# Mutating a minibinder against peptidyl-prolyl cis-trans isomerase H

Target, peptidyl-prolyl cis-trans isomerase H: MAVANSSPVNPVVFFDVSIGGQEVGRMKIELFADVVPKTAENFRQFCTGEFRKDGVPIGYKGSTFHRVIKDFMIQGGDFVNGDGTGVASIYRGPFADENFKLRHSAPGLLSMANSGPSTNGCQFFITCSKCDWLDGKHVVFGKIIDGLLVMRKIENVPTGPNNKPKLPVVISQCGEM

Starting binder: MSEIEKEAEKMVKIAEKYIPNYMEFNVLKADLEQYREGKLTEEELEEQYKQIAKILEKLVEDAKKQ

Here is the predicted structure of the unmutated complex.
């Protein structure tokens, strides 16, 4: 399936995911460092845990997908607050929309969550459908290259208030391949 | 005021009440502002609205149940 971009030099990261304490598999994710290097590097370092704040590694390991909307997207990456209010980056705070060259053209694309222009931090979402109406407002920076079924399992988790999964959806392990 | 501008403004007002911090609301709000500034055509606003309205209606409905 042709999606936004692919290059053999781009980093590949992974998420191992549990739902309600049960491991459901691994997503492998290509990061489009060739198109959005600053955005891709921020995500990569939070996957590997190599970025340190006050001597402590910070990143996605142990964090949750806190907002899931069937037929639209799954959202996570708030390892600061766990509820969609957290902001962190390897650049010490919100950072600029690097560019909008890649479109939300298919399911399985990774894009930065934000609270308006150039407010990128740690939160991201993965599209579960084509989301063209987000183009020009959210920076697409990666794609699932293996384990789309894991995304679909997360997408179908029952949710309660604020579209929060009723069972914890946890990134139990993550890293670079 | 065109019909699509009236529809978008109505949805913005409803969404502002129930989901003011959602990125989906921010997208429509930005589209409406760009239209009023002459940076989107009426046809472009209508296309954006058709794509986003269903999601916003769902999110507002979900929020009303809370």

All structures and outcomes here are a model's predictions, plausible but never measured.

## M23H/Q51K

The starting binder is the first reference. What happens when its Met23 in helix 2 becomes histidine and Gln51 in helix 3 becomes lysine?

Result: Computed binding goes down sharply, and the mutant cannot be placed reliably. Met23 nestles among target Met73, Ala113, Phe125 and His138, while Gln51 rests on target Trp133. Polar histidine may suit that largely hydrophobic pocket poorly, though either mutation could be responsible.

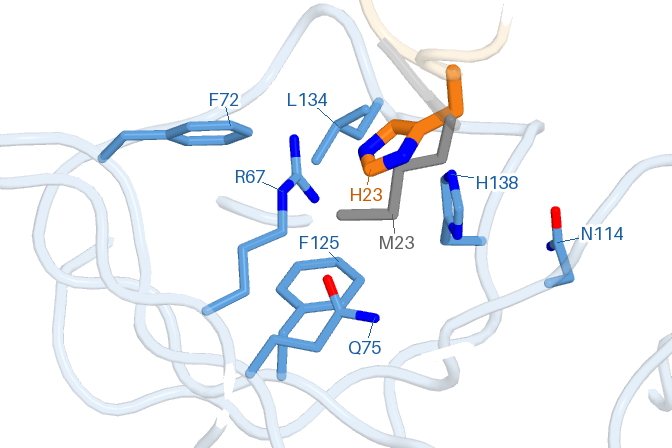
M23H near target Phe125, Leu134 and His138, with the old side chain gray, the new one orange and target residues blue. Here and below, any dashes link polar atoms that lie close in one sampled model; the text counts only contacts that most of the models share.

## Y22M/D31E

How does the binder fare with methionine at loop position 22 and a longer acid at 31 in helix 2?

Result: Computed binding goes down. Tyr22 lies against target Arg67 and Asp31 forms a salt bridge with target Lys137, but their replacements only graze these partners. Binder Gln48 also loses its hydrogen bond to the target's Trp133 backbone. A new contact from binder Lys58 to target Ile69 apparently cannot compensate.

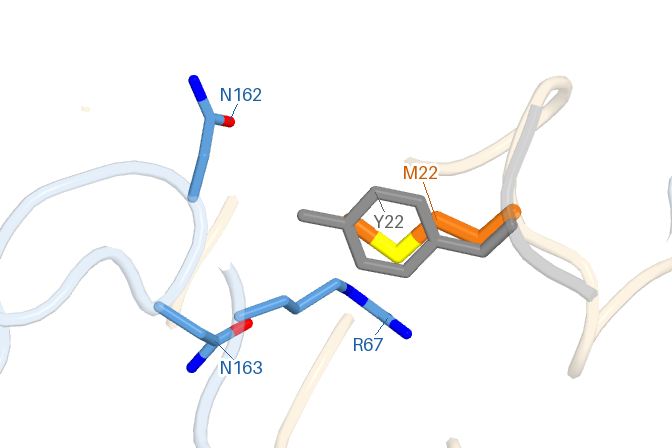
Y22M beside target Arg67, Asn162 and Asn163.

## Y22S/Q51N/L59E

What follows from serine in the loop, with asparagine and glutamate in helix 3?

Result: Computed binding drops steeply, leaving no dependable complex. In the reference, Tyr22, Gln51 and Leu59 touch target Arg67, Trp133 and Ile69, respectively. Shortening two side chains and charging the third may remove too much packing at once.

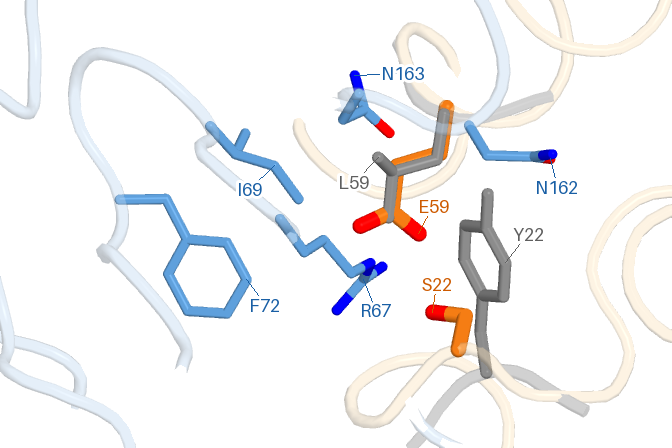
L59E and Y22S, overlaid on the reference pose, near target Arg67, Ile69 and Asn163.

## M23S/Q66F

Suppose Met23 becomes serine and the binder's terminal Gln66 becomes phenylalanine. Which way does computed binding move?

Result: It goes far down, and the binder's position becomes uncertain. Serine is probably too small and polar to fill the methionine's pocket by target Phe125. The effect of replacing Gln66, which touches target Pro161, cannot be separated out.

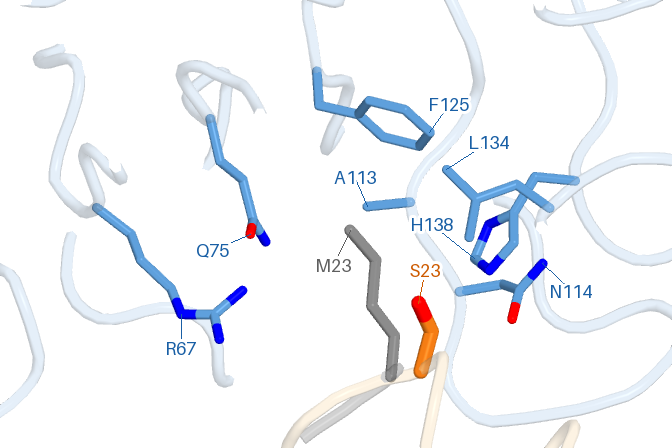
M23S, overlaid on the reference pose, near target Ala113, Phe125 and His138.

## Q48M/Q51L/I52Y/I55L

These helix 3 positions all face target Trp133. What does changing them together do?

Result: Computed binding falls a long way, with no trustworthy arrangement of the pair. Methionine cannot reproduce Gln48's hydrogen bond to the target backbone, and tyrosine may crowd the space Ile52 occupies. A more hydrophobic face does not necessarily fit a tryptophan better.

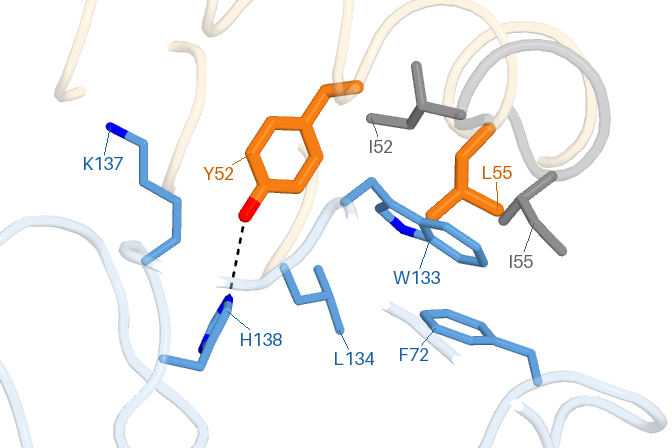
I55L and I52Y beside target Phe72 and Trp133.

## Y22F/D62P/Q66L

What if the binder's Tyr22 loses its hydroxyl, Asp62 in helix 3 becomes proline and Gln66 becomes leucine?

Result: Computed binding goes down heavily, and the model finds no convincing placement. Asp62 only brushes target Asn163, but proline could distort its helix. The contacts of Tyr22 with target Arg67 and Gln66 with target Pro161 may also suffer.

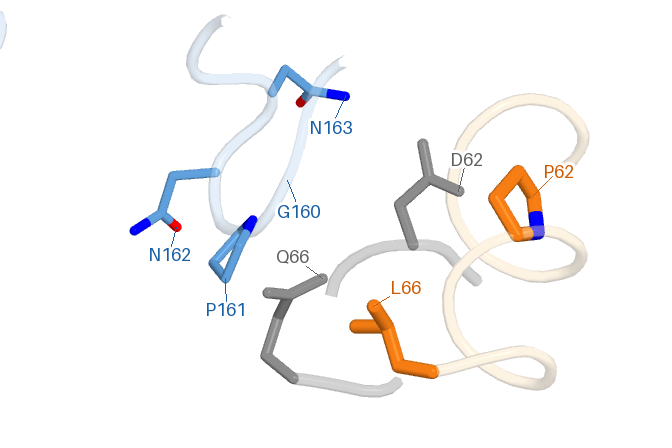
Q66L and D62P, overlaid on the reference pose, near target Pro161, Asn162 and Asn163.

## I52L

How does exchanging isoleucine for its isomer leucine in helix 3 affect the design?

Result: Computed binding goes up, and this mutant becomes the reference. Both side chains sit against target Trp133, and binder Lys58 now reaches target Ile69. Leucine branches farther from the backbone and generally favors helices, so it may fit the ring better or steady helix 3.

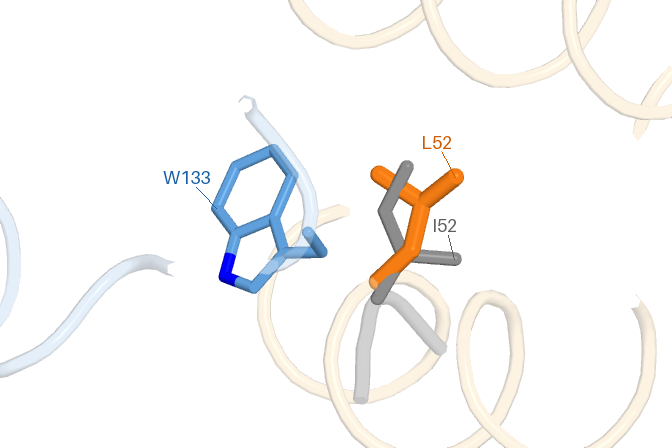
I52L against target Trp133.

## K10R/N26H/Q48H/A53V

What comes of arginine in helix 1, histidine in helix 2, and histidine and valine in helix 3?

Result: Computed binding goes down sharply. None of the new residues holds a lasting target contact. Gln48's packing and hydrogen bond with target Trp133 disappear, as does Asn26's light touch on target Ser115 and Gly116. Binder Lys58 and Asp62 also lose target Ile69 and Asn163, suggesting a wider shift.

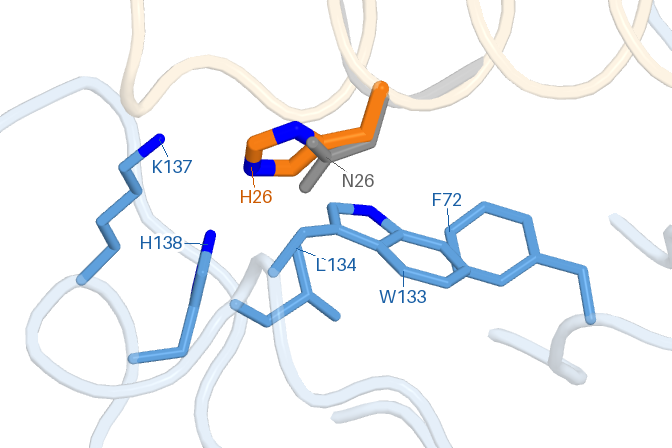
N26H, with the old binder overlaid on the new pose, shown with target Trp133, Lys137 and His138.

## Y22W/Q48Y/L52V/I55E

Loop position 22 takes tryptophan, while helix 3 takes tyrosine, valine and glutamate. What is the effect?

Result: A large fall in computed binding follows, without a credible bound structure. Ile55 lies against target Phe72 and Trp133, where a charge is probably costly. The mutant also replaces Leu52 on that tryptophan and both Tyr22 and Gln48, which hydrogen-bond to target Asn162 and Trp133, respectively.

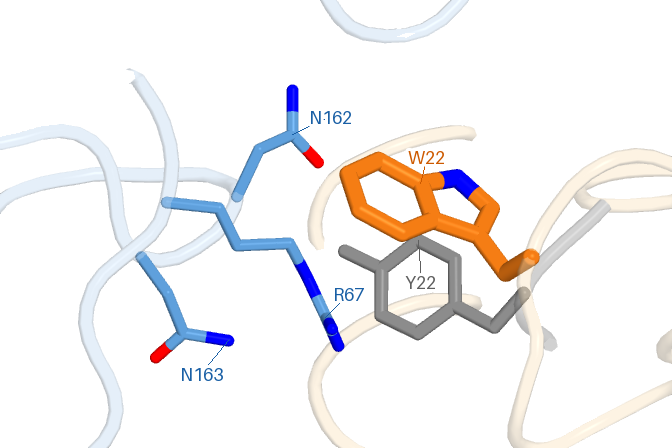
Y22W near target Arg67, Asn162 and Asn163.

## E24F/Q51M/I55L

What happens with phenylalanine at 24 in helix 2, plus methionine and leucine in helix 3?

Result: Computed binding goes far down. Phe24 touches target Phe72, Met73, Trp133 and Leu134 but gives up Glu24's salt bridge with target Arg67. Positions 51 and 55 keep their partners, while binder Asn21 and Tyr22 gain contacts and Lys58 and Asp62 lose theirs. The missing charge pair is a plausible cause, though not an isolated one.

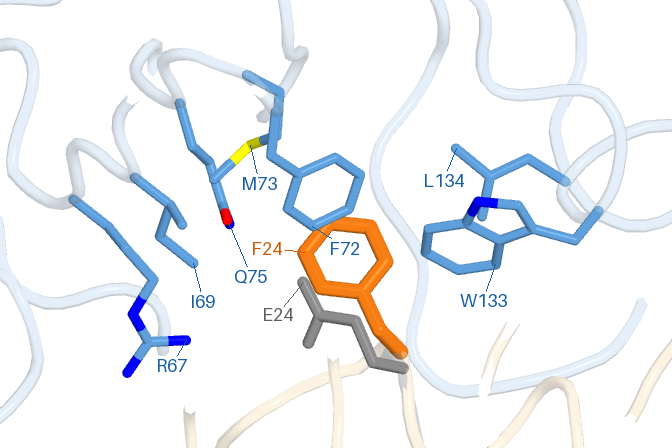
E24F among target Arg67, Phe72, Met73, Trp133 and Leu134.

## A30K/Q34M/Q51A/I55S

How do lysine and methionine in helix 2 combine with alanine and serine in helix 3?

Result: Computed binding drops greatly, and the docking is unresolved. Ala30 and, faintly, Gln34 touch target Lys137, which could repel a new lysine. Shortening Gln51 and Ile55 probably also uncovers target Trp133 and Phe72.

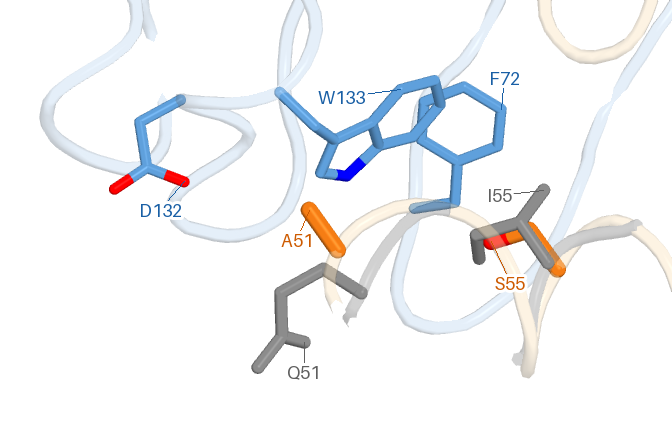
Q51A and I55S, overlaid on the reference pose, near target Phe72, Asp132 and Trp133.

## N26H/Q48H/L59D

What do histidines at 26 and 48 do alongside aspartate at 59 in helix 3?

Result: Computed binding rises, and all three mutations join the reference. Asp59 trades leucine's contact with target Ile69 for a salt bridge to target Arg67 and a hydrogen bond to Asn163. His26 settles against target Ser115 and Gly116, hydrogen-bonding to the serine's backbone. His48 still touches target Trp133, without glutamine's hydrogen bond.

Elsewhere, binder Val27 and Asp62 gain contacts, while Glu24, Ile55 and Lys58 shed some. Both histidines also appear in K10R/N26H/Q48H/A53V, so their value seems to depend on the accompanying mutations.

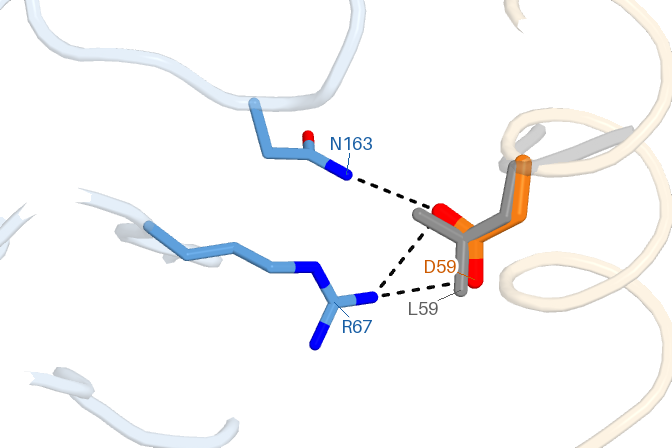
L59D, with the old binder overlaid on the new pose, beside target Arg67 and Asn163.

## N21E/Y22A/E24R/H48E

What if the binder takes glutamate and alanine in the loop, arginine in helix 2 and glutamate in helix 3?

Result: Computed binding plunges, and no reliable complex emerges. Arg24 puts a like charge where Glu24 pairs with target Arg67, probably causing repulsion. Tyr22's packing on that arginine and His48's on target Trp133 may be lost too, whereas Asn21 has little contact to lose.

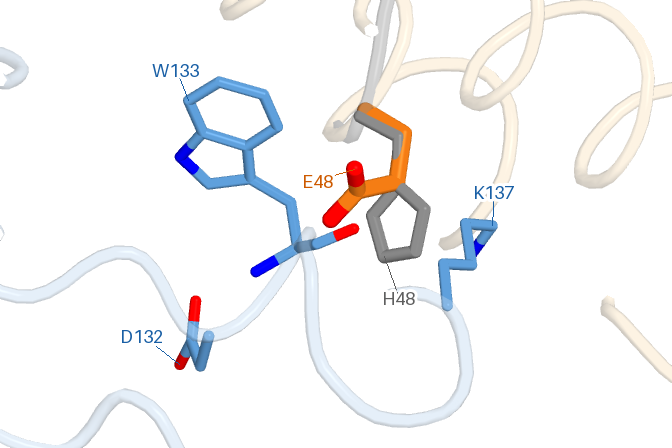
H48E, overlaid on the reference pose, near target Asp132, Trp133 and Lys137.

## Q34E/E47H/Q51H/K65N

Helix 2 receives a glutamate, and helix 3 two histidines and an asparagine. How does this mutant compare?

Result: Computed binding goes up, making this the reference. Glu34 forms a salt bridge with target Lys137, which glutamine only skims. His47 hydrogen-bonds to target Asp132, an acid that Glu47 does not engage and may repel. His51 preserves the contact with target Trp133, and position 65 still has no steady partner. The new polar pairs plausibly account for the gain.

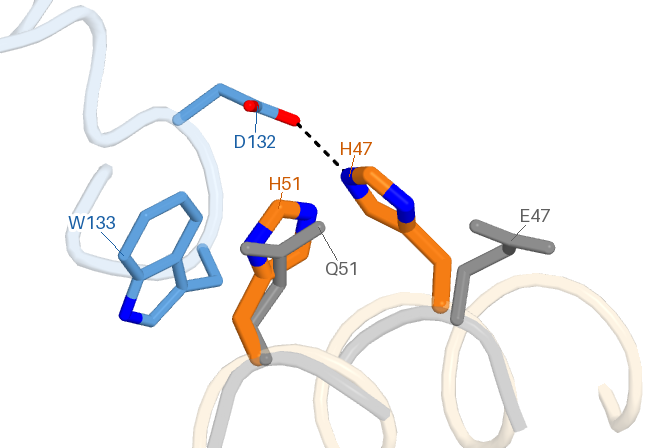
Q51H and E47H beside target Asp132 and Trp133.

## N21R/Y22M

What is the effect of arginine and methionine at neighboring loop positions?

Result: Computed binding goes up, and both mutations are kept. Arg21, like asparagine, only brushes target Thr85, Asn114 and Ser115, while Met22, like tyrosine, rests on target Arg67. These contacts do not explain the gain. Since Y22M/D31E goes the other way, methionine cannot be judged alone.

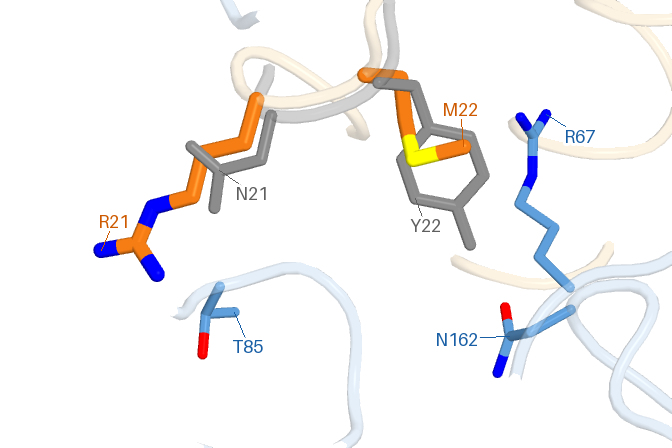
N21R and Y22M near target Arg67, Thr85 and Asn162.

## The final design and what the target favors

The best design carries N21R/Y22M/N26H/Q34E/E47H/Q48H/Q51H/I52L/L59D/K65N. Its computed binding is far above the starting binder's, and its interface is modelled with confidence.

Final binder: MSEIEKEAEKMVKIAEKYIPRMMEFHVLKADLEEYREGKLTEEELEHHYKHLAKILEKDVEDAKNQ

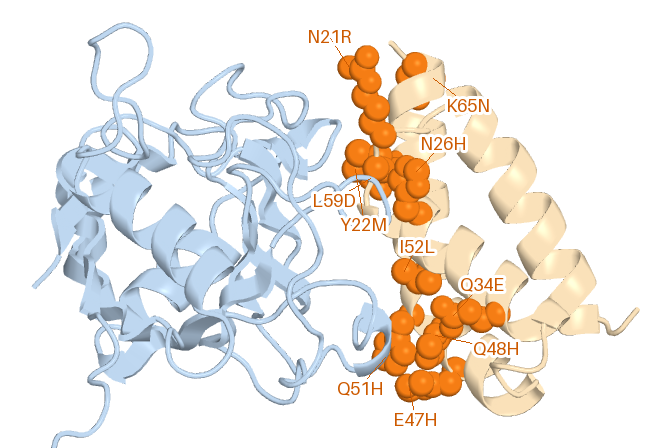
The final complex, with the target pale blue, the binder pale orange and side chains that differ from the start as orange spheres.

The predictions favor a closely fitted, largely hydrophobic center. Binder Met23 occupies the pocket of target Ala113, Phe125 and His138, Val27 meets target Leu134, and Ile55 covers target Phe72. Target Trp133 suits leucine at binder position 52, the only gain traced to a single mutation, with histidines at 48 and 51 alongside.

Around that center, they favor complementary polar groups: acids at binder positions 24 and 59 for target Arg67, and at 31 and 34 for target Lys137. Binder His26, His47 and Asp62 add hydrogen bonds to target Ser115, Asp132 and Asn162, respectively. Position 22 accommodates tyrosine or methionine against target Arg67.

The predictions disfavor mutants with polar residues at binder positions 23 or 55, no acid at 24, lysine at 30 or proline in helix 3. Each of these cautions is inferred from mutations made in combination.